# Mutating a minibinder against a VOC family protein

The target was a VOC family protein from Alphaproteobacteria.

Target sequence: MTGAASRLGAFKITVADANASQRFYEAAFGMVAGEPIVADGFREHILKTPGQEFALVLYQKDGLEVVRGNSYGPICFYVSDIDAALSRAEAAGGKSTGPVQSFGPVKYVFLETPDGHVVELIERPD

Starting binder sequence: MSPAERREIRAVDPALEQIGRRILRKRGLSVDDPDNWMELAASLQSPENARQIGLRYIAEQAR

In silico complex, binder last:
């Protein structure tokens, strides 16, 4: 009998407009979408960082209000150039909550996505 | 950003860094390894959480 450790495969967030949300993550962070799952009344866009199996799933359902809540977050991205990533995210509709801050040798900043989800960017030196 | 917010950021940033050093030392981890700091940064809950942590450190040092 063989067994393997479980792996975290996907995390789903609710968005108001999955097409627009997909464009945000593509433009800001270079995520890549597969074929969406589309059915009567809902759609799911499955996004991944190239080279990684973990999926961020954007869920849109007719009539469903996006409520962020306080149980989850932030969605954390490690980035090679935090100023460029923040600029791309803002151009795509994100809003930073303040300036990029230092934290020891790394930098971080928080931003809100167009749907009000919280994203954290972290840049290590070099 | 308002002048008050800018002053608070300048006060909180070094405080948050000192807390990070304390945590890494307590865990026996190198403060010179950026990967340890990446993990600490990823553990921040929110901008408000980071702000409150720094403010508490400042208040502690004033005692």
């Amino acid at each position: 009998m063989t067994g393997a450790a479980s792996r975290l495969g996907a995390f789903k967030i609710t968005v108001a407009d999955a097409n627009a949300s997909q464009r945000f993550y593509e433009a800001a962070f270079g995520m890549v979408a597969g074929e969406p799952i589309v059915a009567d009344g809902f759609r799911e866009h499955i996004l991944k960082t190239p080279g990684q199996e973990f999926a961020l799933v954007l869920y849109q359902k007719d009539g469903l209000e996006v409520v962020r809540g306080n149980s989850y977050g932030p969605i954390c991205f490690y980035v090679s150039d935090i100023d460029a990533a923040l600029s791309r995210a803002e151009a795509a509709g994100g809003k930073s909550t303040g300036p990029v801050q230092s934290f020891g040798p790394v930098k971080y900043v928080f931003l809100e996505t167009p749907d009000g989800h919280v994203v954290e960017l972290i840049e290590r030196p070099d | 950003m308002s002048p008050a917010e800018r002053r608070e950021i300048r006060a909180v940033d070094p405080a948050l860094e000192q807390i990070g050093r304390r945590i890494l030392r307590k865990r026996g981890l190198s403060v010179d390894d950026p990967d340890n700091w990446m993990e600490l940064a990823a553990s921040l809950q929110s901008p408000e959480n980071a702000r409150q942590i720094g403010l508490r450190y400042i208040a502690e040092q004033a005692r």

All structures and changes in binding described here were predicted, not measured.

## Step 1: Leu40Asp and Ser46Val

The binder's Leu40, in helix 2, rested against target Phe103, while its loop residue Ser46 grazed target Phe110. With both mutated, predicted binding was greatly reduced from the start. The variant could not be placed reliably on the target. A charged aspartate beside an aromatic ring was a likely cost, though Val46 may have contributed.

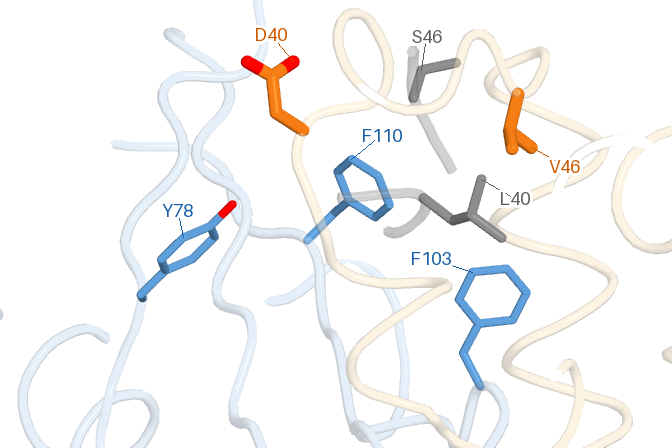
Leu40Asp and Ser46Val overlaid on the earlier pose near Tyr78, Phe103 and Phe110, with old side chains gray, new ones orange and target residues blue. These views use one predicted model apiece and draw its polar contacts as dashes; a bond that most other predictions lack is treated as absent in the text.

## Step 2: Glu17Asp and Ala50Leu

Glu17 in binder helix 1 touched target Gly104, and Ala50 in helix 3 brushed target Tyr108. The variant was predicted to bind more weakly, leaving the starting design as the current lead. Its position was uncertain; aspartate may have been too short, or leucine too bulky.

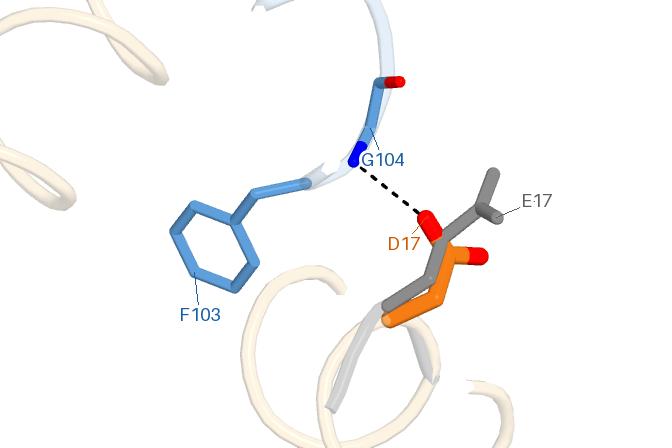
Glu17Asp beside target Phe103 and Gly104.

## Step 3: Ile9Leu and Tyr57Phe

Ile9 in binder helix 1 lay against target Pro99, whereas Tyr57 in helix 3 had no lasting target contact. Predicted binding improved, and both mutations were carried forward. Leu9 reached target Gln101 as well as Pro99, while Phe57 stayed off the interface. Binder Pro34 also gained contact with target Arg124, and binder Leu44 with target Phe103. Leucine's different branching may have fitted better, but neither mutation was tested alone.

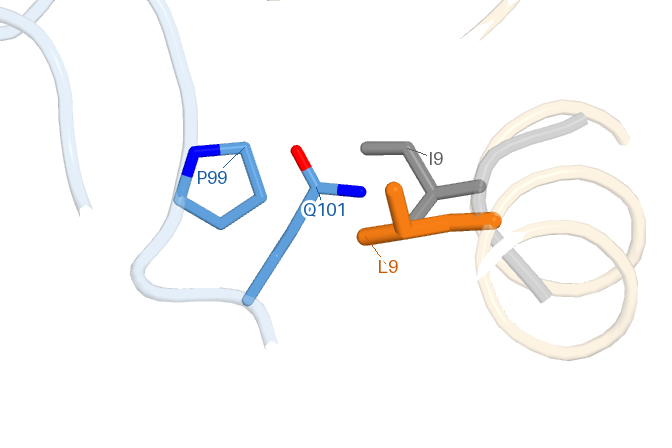
Ile9Leu beside target Pro99 and Gln101.

## Step 4: Asp13Asn and Pro47Ala

In the current lead, Asp13 of helix 1 touched target Ser102 and hydrogen-bonded to its backbone and to Gln101. Pro47 of helix 3 met target Phe110. The mutant was predicted to bind much more weakly. No dependable complex emerged. Neutral asparagine is a weaker hydrogen-bond acceptor than aspartate, and alanine lacks proline's rigid ring; either could have mattered.

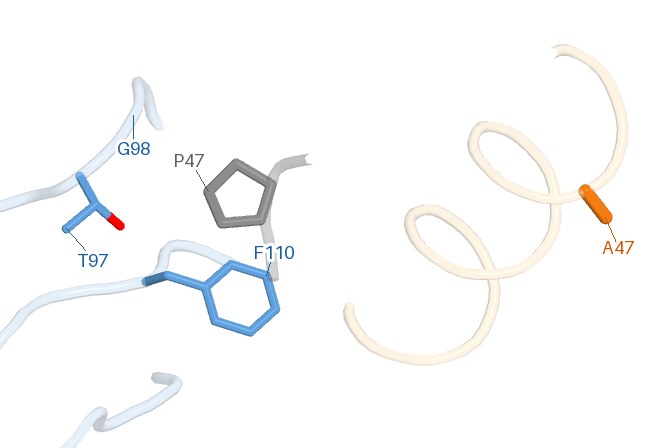
Pro47Ala overlaid on the earlier pose, with target Thr97, Gly98 and Phe110.

## Step 5: Asp13Asn and Gln45Gly

Binder Asp13, bonded to target Gln101 and Ser102, was now mutated alongside loop residue Gln45, which skimmed target Gly73, Pro74 and Phe110. Predicted binding fell sharply. Asn13 lost the hydrogen bonds, only brushing target Gln101, Ser102 and Tyr108. Gly45 kept the faint contacts, but neighboring Leu44 lost target Phe110. The missing bonds probably hurt, and glycine may have loosened the loop.

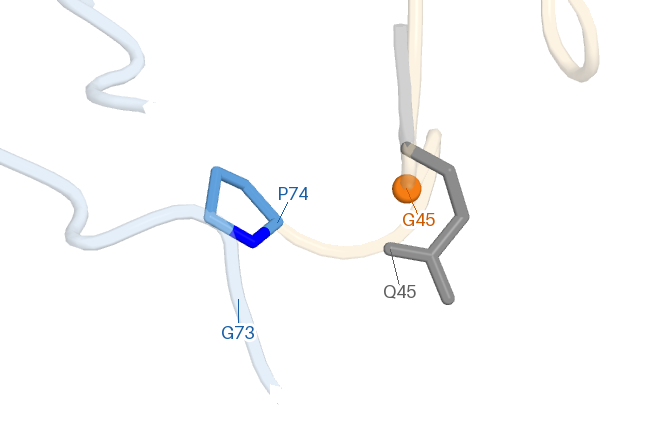
Gln45Gly near target Gly73 and Pro74.

## Step 6: Asp35Gln and Leu44Met

Asp35 in binder helix 2 formed a salt bridge with target Arg124, and loop residue Leu44 nestled among target Phe103, Tyr108 and Phe110. Predicted binding was reduced. Gln35 made a hydrogen bond in place of the bridge, Met44 kept the aromatic neighbors, and binder Met38 lost target Glu123. The cost could have come from the lost charge or methionine's greater flexibility.

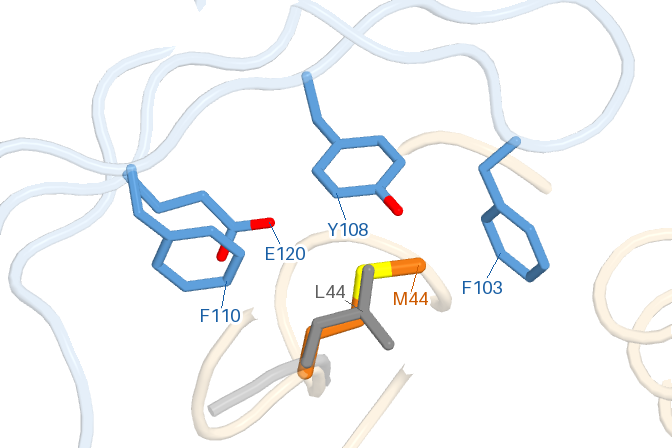
Leu44Met among target Phe103, Tyr108, Phe110 and Glu120.

## Step 7: Leu9Ala and Gln45Ser

Binder Leu9 covered target Pro99 and Gln101, while binder Gln45 lightly met target Gly73, Pro74 and Phe110. Shortening both gave much weaker predicted binding. The new contacts could not be established, but alanine was probably too small to replace leucine's nonpolar surface. Serine's share remained unknown.

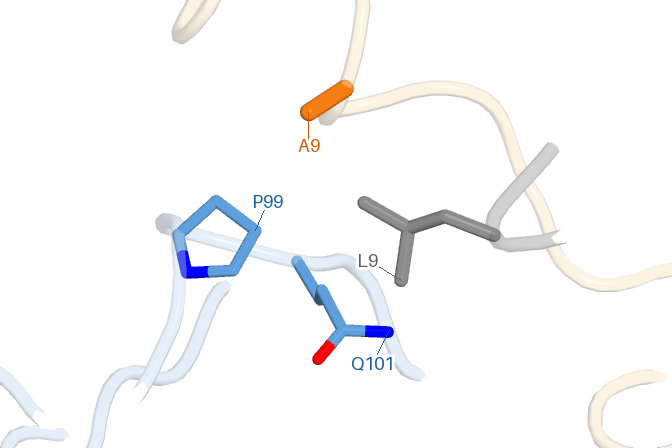
Leu9Ala overlaid on the earlier pose, with target Pro99 and Gln101.

## Step 8: Trp37Phe and Pro47Ile

Trp37 in binder helix 2 spread across target Phe103, Gly104, Pro105 and Val106, and binder Pro47 touched target Phe110. This pair was predicted to bind far more weakly. No clear binding position was found. A smaller ring may have covered the target's turn poorly, or isoleucine may have disturbed helix 3.

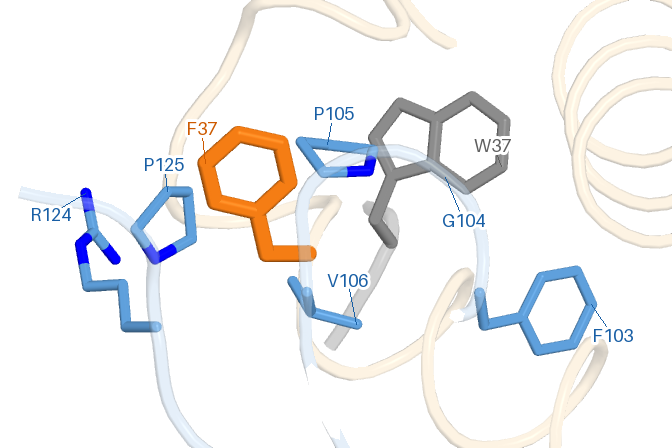
Trp37Phe overlaid on the earlier pose, with target Phe103 to Val106, Arg124 and Pro125.

## Step 9: Met1Arg and Leu44Val

The binder's terminal Met1 leaned on target Pro99, and its Leu44 on target Phe103, Tyr108 and Phe110. Predicted binding dropped steeply. The complex was too uncertain to interpret, though valine may have fallen short of the rings, and arginine put a charge at a nonpolar contact.

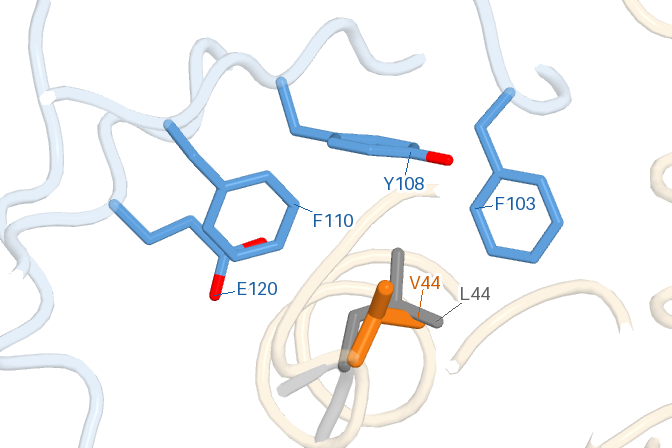
Leu44Val with target Phe103, Tyr108, Phe110 and Glu120.

## Step 10: Asp35Trp and Trp37Leu

Binder Asp35 paired with target Arg124, while binder Trp37 lay along target Phe103 to Val106. The mutations greatly reduced predicted binding. Without a reliable placement, plausible causes included crowding by Trp35 and the loss of a broad aromatic face at position 37.

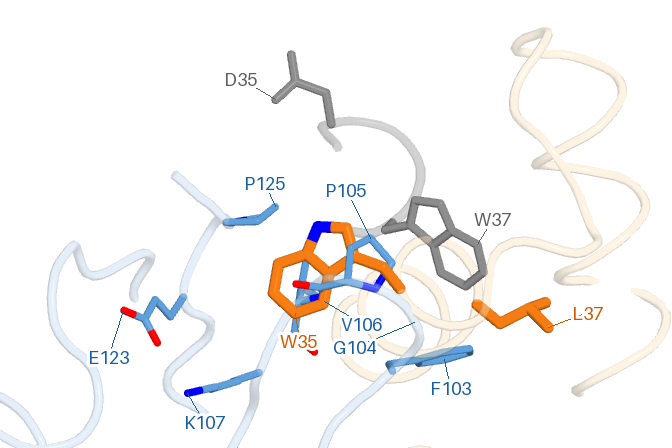
Asp35Trp and Trp37Leu overlaid on the earlier pose, with target Phe103 to Lys107, Glu123 and Pro125.

## Step 11: Glu17Arg and Ala50Tyr

In the current lead, Glu17 contacted target Gly104 and Ala50 sat against target Tyr108. Much weaker binding was predicted for the variant. Its orientation was unresolved. As in step 2, position 50 may have lacked room for a large residue, but the charge reversal at position 17 could also have been responsible.

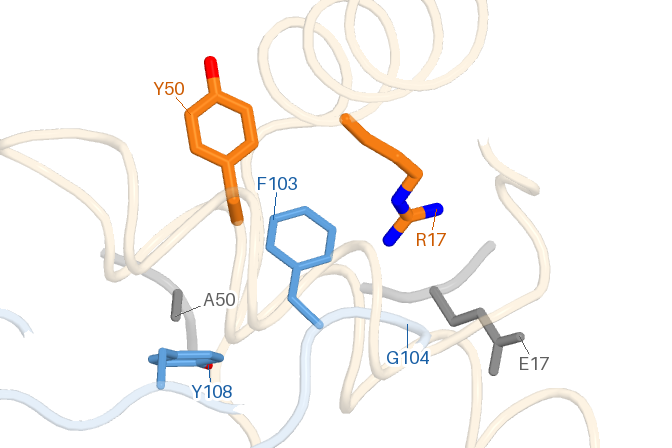
Glu17Arg and Ala50Tyr overlaid on the earlier pose, with target Phe103, Gly104 and Tyr108.

## Step 12: Leu9Glu and Leu44Phe

Binder Leu9 touched target Pro99 and Gln101, and binder Leu44 met target Phe103, Tyr108 and Phe110. Replacing both left predicted binding far below the current lead's. No trustworthy arrangement resulted. Glutamate probably suited the nonpolar proline poorly, and phenylalanine may have crowded the rings.

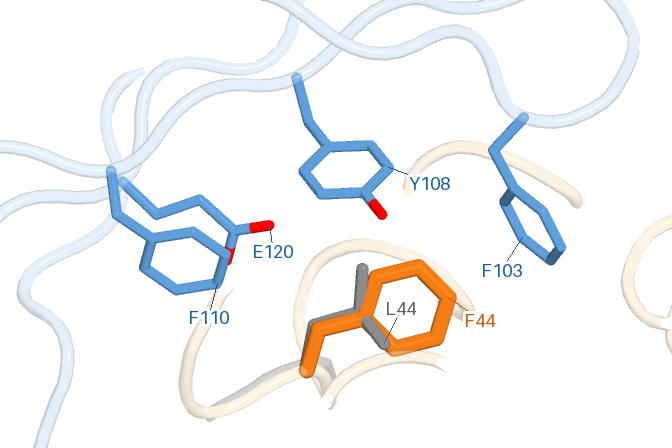
Leu44Phe near target Phe103, Tyr108, Phe110 and Glu120.

## Step 13: Pro34Lys and Ala41Ile

In binder helix 2, Pro34 rested on target Arg124 and Pro125, and Ala41 on target Phe103 and Ile122. The variant was predicted to bind much more weakly. Its contacts were uncertain. Lysine may have repelled Arg124, or isoleucine may have overfilled a space suited to a methyl group.

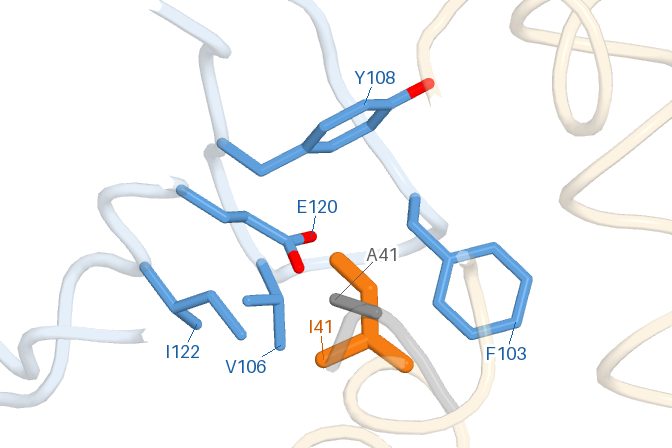
Ala41Ile with target Phe103, Val106, Tyr108, Glu120 and Ile122.

## Step 14: Pro14Ala and Asp35Gln

Pro14 in binder helix 1 had no persistent target contact, and binder Asp35 held the salt bridge to target Arg124. Predicted binding was greatly improved, and this variant became the current lead. Ala14 remained off the interface, and Gln35 only grazed target Tyr78 and Arg124. Binder Pro34 lost target Arg124, and binder Met38 lost target Glu123.

These contacts did not explain the gain. Alanine restores a backbone hydrogen-bond donor that proline lacks, so it may have steadied helix 1. Asp35Gln had accompanied a decline in step 6, which pointed toward Pro14Ala without isolating it.

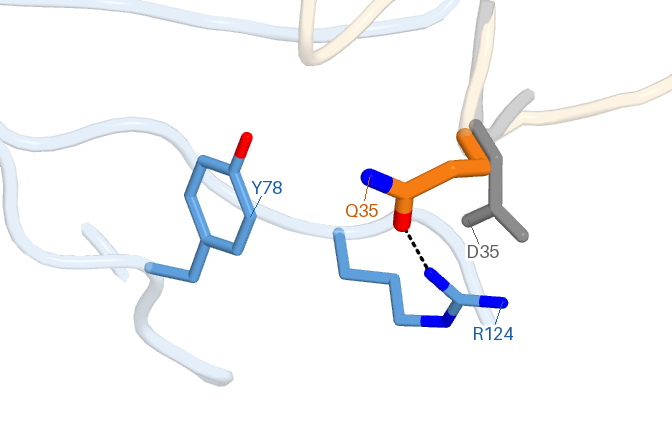
Asp35Gln beside target Tyr78 and Arg124.

## Step 15: Asp13Asn and Leu44Phe

Binder Asp13 still hydrogen-bonded to target Gln101 and Ser102, and binder Leu44 still met target Phe103, Tyr108 and Phe110. Against the new lead, predicted binding was sharply reduced. Phe44 kept those aromatic partners, but Asn13 again lost the hydrogen bonds, and binder Leu9 lost target Pro99. This suggested that aspartate anchored helix 1, although Phe44 may also have carried a cost.

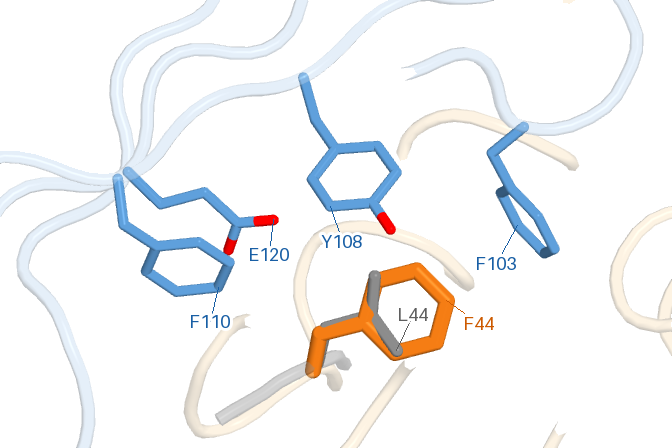
Leu44Phe among target Phe103, Tyr108, Phe110 and Glu120.

## Step 16: Trp37Asn and Ala41Lys

Binder Trp37 spanned target Phe103 to Val106, and binder Ala41 tucked against target Phe103 and Ile122. The mutant was predicted to bind far more weakly. It could not be positioned with confidence. Losing the large ring and adding a long, charged side chain both seemed ill suited to this hydrophobic patch.

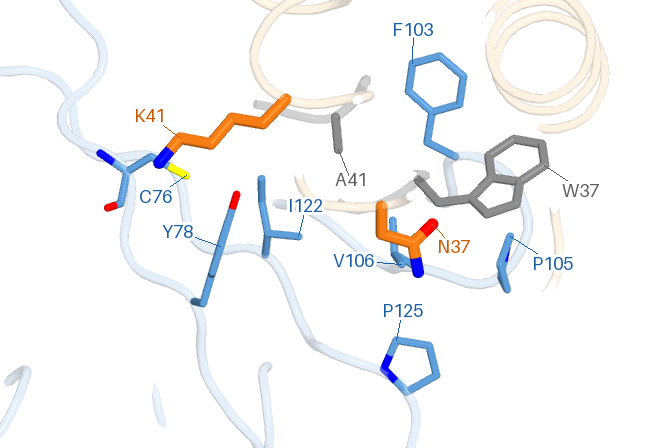
Trp37Asn and Ala41Lys overlaid on the earlier pose, with target residues including Tyr78, Phe103, Val106 and Ile122.

## Step 17: Leu9Val and Leu16Phe

In binder helix 1, Leu9 contacted target Pro99 and Gln101, and Leu16 contacted target Phe103 and Tyr108. Predicted binding was essentially unchanged, and the current lead was kept. Val9 retained leucine's partners, while Phe16 lost Tyr108. Binder Asp13 gained packing against target Gln101, and binder Pro47 against target Thr97, perhaps offsetting that loss.

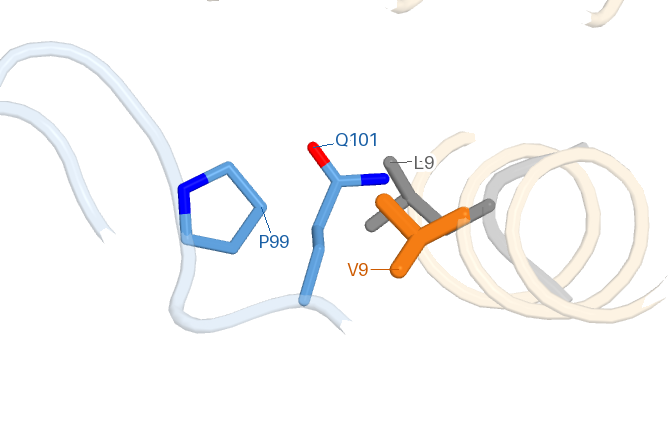
Leu9Val beside target Pro99 and Gln101.

## The final design

The best design came from step 14 and carried Ile9Leu, Pro14Ala, Asp35Gln and Tyr57Phe. It was predicted to bind much more tightly than the start, with a confidently modelled interface.

Final binder sequence: MSPAERRELRAVDAALEQIGRRILRKRGLSVDDPQNWMELAASLQSPENARQIGLRFIAEQAR

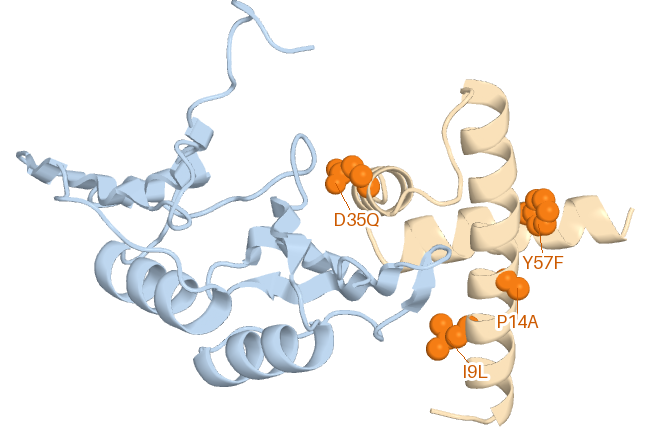
The final complex, with the target pale blue, the binder pale orange and side chains that differ from the start as orange spheres.

## What this target wants from a binder

The predictions favored hydrophobic coverage of target Phe103, supplied by binder Leu16, Trp37, Leu40, Ala41 and Leu44, with binder Met38 extending the patch to target Tyr78, Val106 and Ile122. The preferred shapes were a broad tryptophan at binder position 37, small alanines at 41 and 50, and leucine at 44 and proline at 47 against target Phe110. Position 9 suited a branched aliphatic residue against target Pro99.

Among polar contacts, the predictions favored aspartate at binder position 13, hydrogen-bonded to target Gln101 and the Ser102 backbone, whereas the salt bridge to target Arg124 was dispensable. Away from the interface, alanine at 14 may have helped by supporting the helix.

Because mutations came in pairs, these preferences remained inferences. On that basis, the changes to avoid in the binder were charge at 9, 40 or 41, extra bulk at 41 or 50, a smaller residue at 37, and asparagine at 13.